Biochemist: The target is a DUF2971 domain-containing protein from Acinetobacter: MIHHYTSISTLALILETKKIRFTRLDCFDDMLEAKSVKGIDFGNQLFASCWTKADESIPQWYMYGSQLSGVRLSFLPNELFNWYQLQGGRKVERNGKHAGMDIPLPLDAPYSLDNIYGYGYSLVPEPDMKQRFLRDIEYVNNLDEILEEFEKRITIESGIITIKGMYSDFGFHKSSIWSFQEECRFILTANCFLQTLNVTDDQFFDFYMQSGRLNPLEIKSIDLPYNSNALDNLLVTLGPSTTKADEILVRSLLEKYAPKAQLKNSNLSGKIRSVSR

The starting design is a 74-residue minibinder: MKRKRLLLLFVFRYNIEDGEYEVTIKVIKADSFKFDIDGEEFEIDDDDDDDSFSFFAFKTGNTIYVLFVFIFDV

Predicted starting complex, target first:
Amino acid sequence: MIHHYTSISTLALILETKKIRFTRLDCFDDMLEAKSVKGIDFGNQLFASCWTKADESIPQWYMYGSQLSGVRLSFLPNELFNWYQLQGGRKVERNGKHAGMDIPLPLDAPYSLDNIYGYGYSLVPEPDMKQRFLRDIEYVNNLDEILEEFEKRITIESGIITIKGMYSDFGFHKSSIWSFQEECRFILTANCFLQTLNVTDDQFFDFYMQSGRLNPLEIKSIDLPYNSNALDNLLVTLGPSTTKADEILVRSLLEKYAPKAQLKNSNLSGKIRSVSR
Amino acid sequence: MKRKRLLLLFVFRYNIEDGEYEVTIKVIKADSFKFDIDGEEFEIDDDDDDDSFSFFAFKTGNTIYVLFVFIFDV
């Protein structure tokens, strides 16, 4: 299972909206996630939902679990999102012939074509997303060496960007000072949609030709629908310092939105004193 | 009446022999929906549909191509 430490109020939103928030990488507390490589701002175009493989984690109860009074959500990762087989929109000719699906390539995404466009952005699918959507963070002692390796993967020539690997690959490295997180993340790539920037196509083209960069996104998060059937295997763990009132609130939420979910106390309940005494 | 268009192309290349991926990002300012990828000419249907996204895949030699085409009308 994968885990998410959060507040009771966030649990209520996740259950009611049936969506999981993906946060833009340059909006995370670790400012080093805002990677810029050869002038390409990956931190502006990558959005992540961050989870952990750590079962009981005192630091994460404090940092993300409302200082011990929140909850931990645990899901089976392979059922959390629905998978959609994407179909092409417009017809395309290749050398004067129809160039539809020339091969049986399964192009699956954790979102439908109806969700490709949002206000101020478009999602960018990648090949093999079913195996690449959820990945572990690689913790490194020298992030500068990783950034130097990334520079070798990128070529910018006459306004054409070529990247060895996938665009989302740039979202999975953190300083080893964060290794206690045991993080895995779901990742989305998004692109700026011109209609929300109120610029002409000539202005966008000129900017692109000068910089080799896509327009920056203004949105800071994307809420992606999850598979509501995943709630049948949801485990909610009450934080070590939760009260009886907190338990009543969480139980009431689960009875309404996720009646098959399980509720338990943390193994640390009654074993941790508050730091503010 | 002439329409000004931008095409934003994401061209993914997957080499079957070594399992390596490459992505090329290209912007084309166009009077038509024609573009070239590796010496092959492509043309997107100039339909009045409001569909602003096209995708297709093909194989040439040991390389699988997946193209995502975003269309921006002025």

How does it sit?

Structural biologist: Binder strand 2 pairs its backbone with target Ile161, Ile163 and Gly165, and strand 4 with target Glu93 and Asn95. Strands 1, 5 and 6 add largely hydrophobic packing. All the structures and binding effects we discuss are computed, not measured.

Biochemist: With that as the parent, what does K4T+K29E do?

Structural biologist: Both lysines form salt bridges with target Asp202, and the mutant scores far below the parent. Neither replacement holds a steady contact, and the binder shifts. Losing positive charge beside an aspartate is the likely cost.

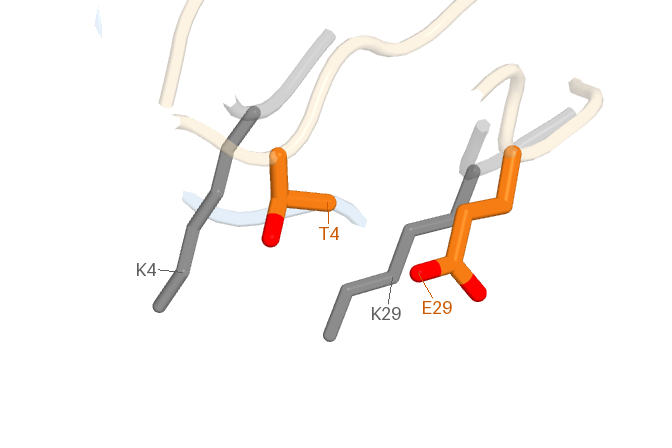
K4T+K29E with the old binder laid onto the new pose: old side chains are gray, new ones orange and target residues blue, though none is near enough to appear here. Dashes in these pictures mark polar contacts in a single prediction; the text counts only contacts that most of the models share.

Biochemist: And Y21H+K59I?

Structural biologist: Binder Tyr21 hydrogen-bonds to target Asp128 and lies against Gly165 and Met166, while Lys59 touches target Ile103. The pair is predicted to be very harmful. The mutant cannot be placed reliably, so there are no contacts to explain why.

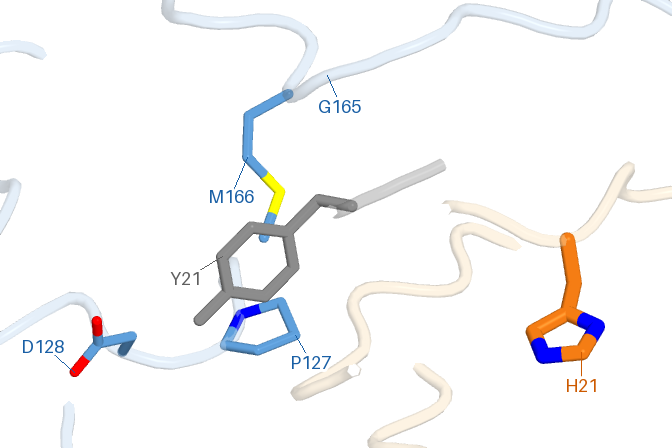
Y21H laid onto the parent's pose, with target Pro127, Asp128, Gly165 and Met166.

Biochemist: What about L6E+L8V, in strand 1?

Structural biologist: Binder Leu6 rests against target Asp201, Phe204 and Phe205; Leu8 only grazes the target. This mutant is predicted to bind more weakly. Val8 reaches target Phe193, but Glu6 trades hydrophobic packing for a probably repulsive approach to target Asp201.

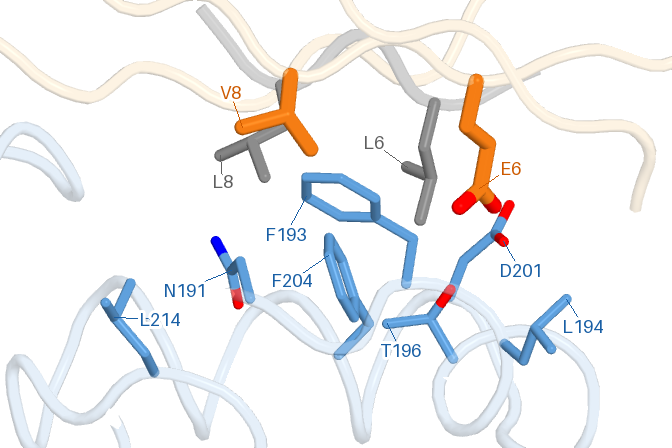
L6E+L8V, with target residues including Phe193, Asp201 and Phe204.

Biochemist: How does T24W+F70M fare?

Structural biologist: Binder Thr24 skims target Ile160 through Thr162, and Phe70 sits against target Tyr117, Ser122 and Val124. The result scores far below the parent. Trp24 gains packing on target Ile160 and Thr162, but Met70 keeps only target Ser122. The lost ring may matter, though neither mutation is isolated.

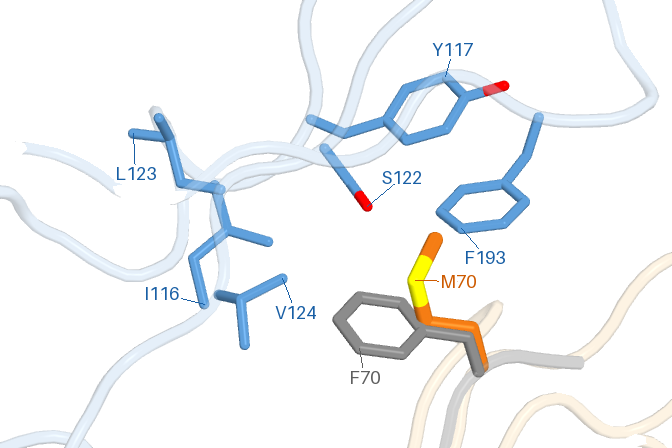
F70M, with target residues including Tyr117, Ser122 and Val124.

Biochemist: What happens with D47Y+F72L?

Structural biologist: The backbone of binder Asp47 hydrogen-bonds to target Arg90, and Phe72 contacts target Leu194. Binding is predicted to be much weaker. No dependable pose emerges, leaving the cause open.

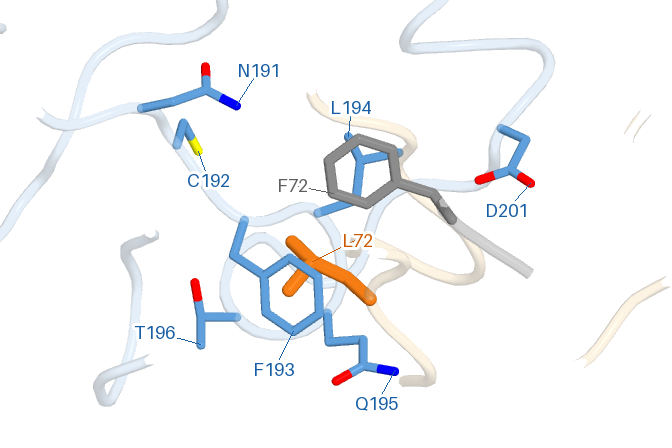
F72L laid onto the parent's pose, with target residues including Phe193 and Leu194.

Biochemist: And I44V+D47E?

Structural biologist: Both old residues meet target Arg90, Ile44 by packing and Asp47 through its backbone. The mutations are predicted to be harmless, without displacing the parent. Val44 keeps the packing, while Glu47 loses its hydrogen bond, which suggests that bond is dispensable.

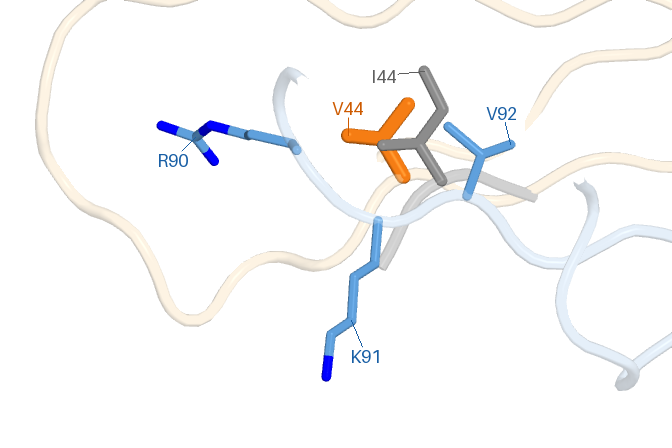
I44V, with target Arg90, Lys91 and Val92.

Biochemist: What about Y21W+F58Y?

Structural biologist: Binder Tyr21 meets target Asp128, Gly165 and Met166, and Phe58 leans on target Arg94. This mutant scores above the parent and replaces it. Trp21 keeps the backbone bond to target Gly165 and covers Pro127 and Met166; Tyr58 stays against target Arg94. The broader indole may suit that nonpolar patch, but the credit belongs to the pair.

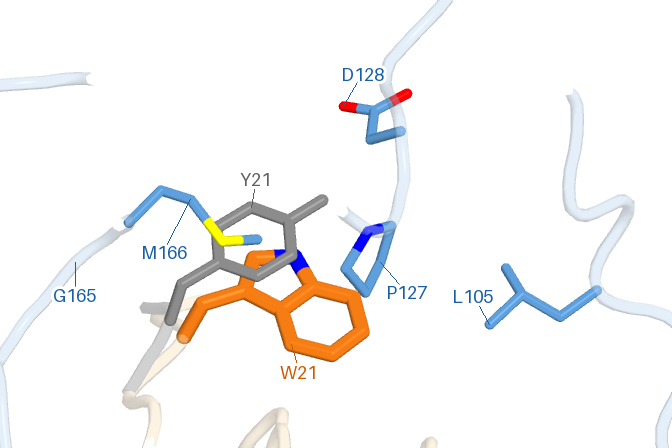
Y21W, with target Leu105, Pro127, Asp128, Gly165 and Met166.

Biochemist: On that new parent, what does D45W+V74S do?

Structural biologist: Binder Asp45 makes backbone hydrogen bonds with target Arg90 and Lys91, while Val74 just brushes target Asp201. The mutant scores level with the parent, which stays. Trp45 adds a hydrogen bond to target Glu93, and Ser74 one to target Asp201, perhaps merely replacing bonds to water.

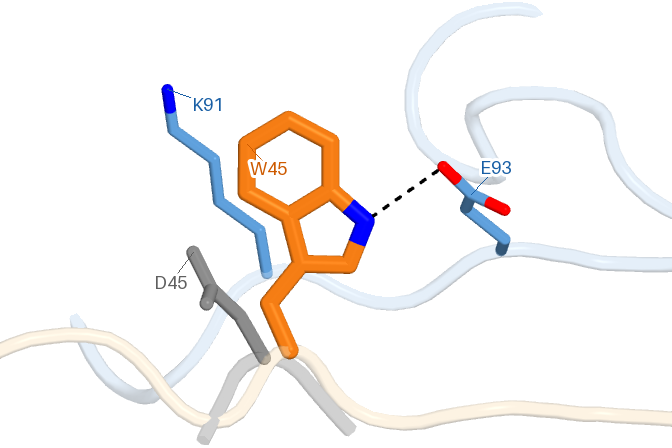
D45W, with target Lys91 and Glu93.

Biochemist: And D45E+D46K, in the same loop?

Structural biologist: Binder Asp45 pairs with target Lys91, and Asp46 hardly reaches target Arg90. Predicted binding is about the same, so neither mutation is kept. Glu45 retains the backbone pairing, as tryptophan does, so the side chain seems secondary.

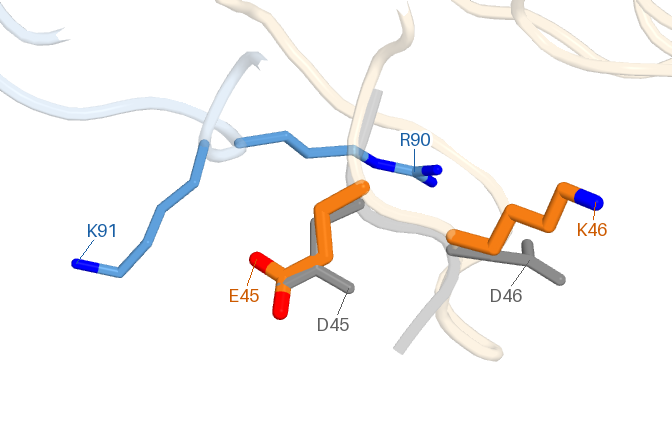
D45E+D46K, with target Arg90 and Lys91.

Biochemist: How about W21N+S54Q?

Structural biologist: Binder Trp21 covers target Pro127 and Met166, and Ser54 hydrogen-bonds to the backbone of target Arg90. Together these mutations are predicted to be very harmful, and the pose is uncertain. Asparagine may offer too little surface, or glutamine may crowd the serine's site.

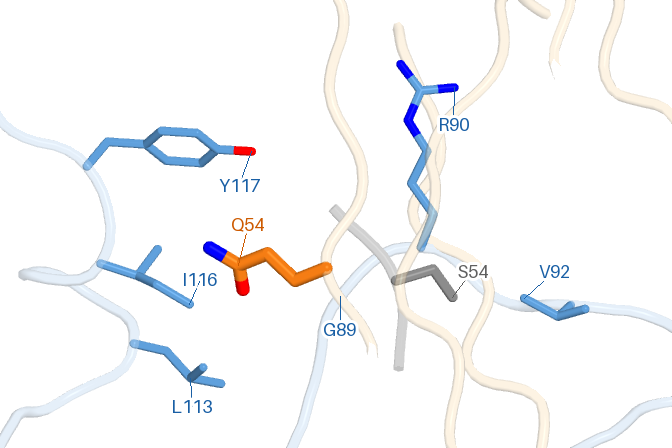
S54Q laid onto the parent's pose, with target residues including Gly89, Arg90 and Val92.

Biochemist: What does D48S+T60I change?

Structural biologist: Binder Asp48 bonds through its backbone to target Arg90, and Thr60 hydrogen-bonds to target Arg94. The pair is predicted to be harmless but is not carried forward. Ser48 preserves its bond; Ile60 has no hydroxyl and loses its own, apparently at little cost.

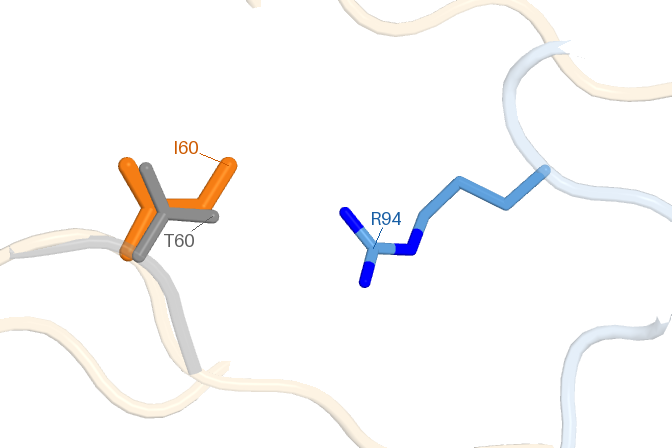
T60I, with target Arg94.

Biochemist: And I44M+F53Q?

Structural biologist: Binder Ile44 touches target Arg90, while Phe53 lies against target Gly89, Leu113, Ile116 and Tyr117. The mutant scores about level, so the parent stands. Met44 maintains its contact. Gln53 keeps target Leu113 and hydrogen-bonds to Tyr117, possibly offsetting lost packing.

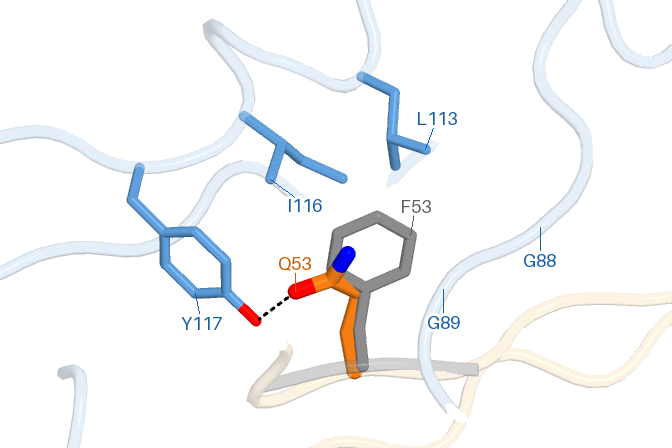
F53Q, with target Gly88, Gly89, Leu113, Ile116 and Tyr117.

Biochemist: What about E43T+F53T?

Structural biologist: Binder Glu43 pairs backbones with target Glu93 despite their like charges, and Phe53, besides its packing, pairs with target Arg90. Predicted binding hardly moves, and the parent remains. Both threonines keep the backbone bonds. Relieved repulsion might balance reduced packing, or neither may matter much.

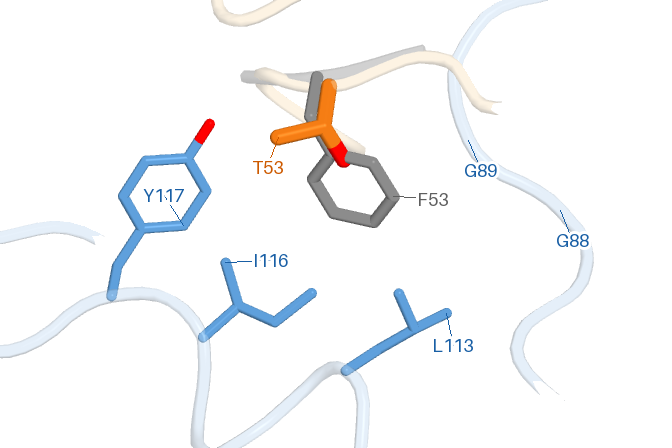
F53T, with target Gly88, Gly89, Leu113, Ile116 and Tyr117.

Biochemist: How does V27A+F53Y fare?

Structural biologist: Binder Val27 contacts target Phe205 and Tyr208, and Phe53 occupies the patch around target Leu113. This mutant is predicted to bind more tightly and becomes the parent. Ala27 makes only glancing contact, while Tyr53 lies along target Gly88, Gly89 and Leu113. Glycines leave their backbone accessible to a flat ring, which may help, but the alanine could contribute too.

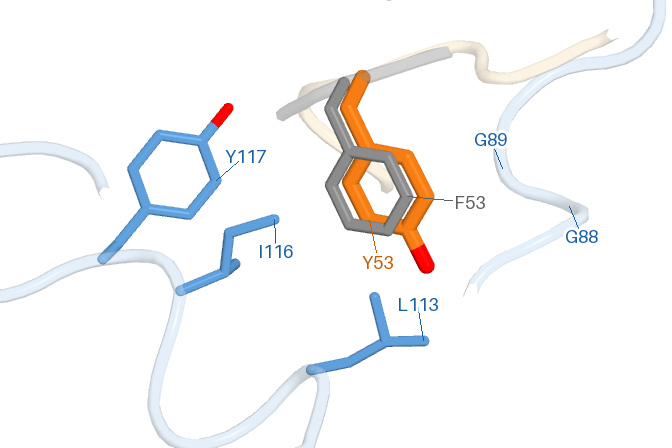
F53Y, with target Gly88, Gly89, Leu113, Ile116 and Tyr117.

Biochemist: And E40D+S54P?

Structural biologist: Binder Glu40 forms a salt bridge with target Arg94 and a hydrogen bond with Asn95; Ser54 bonds to target Arg90. The mutant scores below the parent. Asp40 keeps both interactions, but Pro54 loses its bond, the pose shifts, and binder Asp51 and Ser52 lose contacts. Proline, which cannot donate a hydrogen bond and fits strands poorly, is the likelier cause.

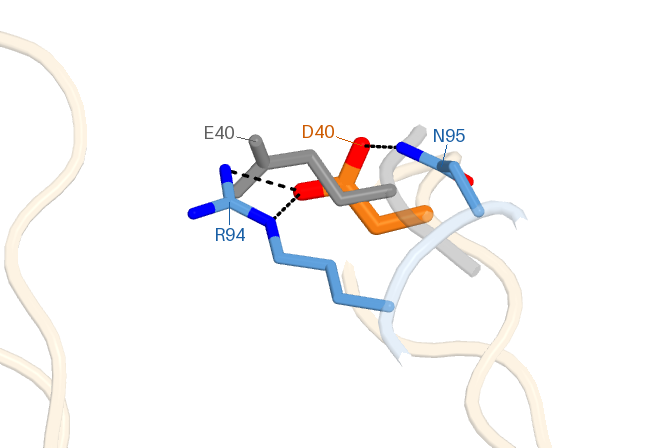
E40D, with target Arg94 and Asn95.

Biochemist: Which design comes out best?

Structural biologist: The one carrying Y21W+V27A+F53Y+F58Y, which scores above the start and has a confidently predicted interface: MKRKRLLLLFVFRYNIEDGEWEVTIKAIKADSFKFDIDGEEFEIDDDDDDDSYSFFAYKTGNTIYVLFVFIFDV

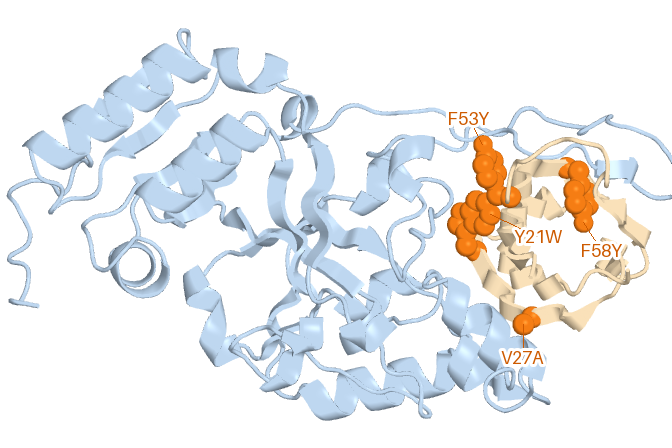
The final complex, with the target pale blue, the binder pale orange and side chains that differ from the start as orange spheres.

Biochemist: So what does this target want from a binder?

Structural biologist: The predictions favor backbone pairing along binder strands 2 and 4, supported by aromatic packing. On the binder, they favor tryptophan at 21 against target Pro127 and Met166, together with tyrosine at 58, and tyrosine at 53 together with alanine at 27. They also favor keeping lysines at 4 and 29, leucine at 6, serine at 54, and phenylalanines at 70 and 72, although every mutation comes paired, so individual roles are inferred.

Binder positions 43 to 48 and 60 accept several substitutions, and 53 tolerates polar residues. The changes to avoid appear to be acidic side chains near target Asp201 and Asp202, smaller residues at binder position 21, loss of the rings at 70 and 72, and glutamine or proline at 54.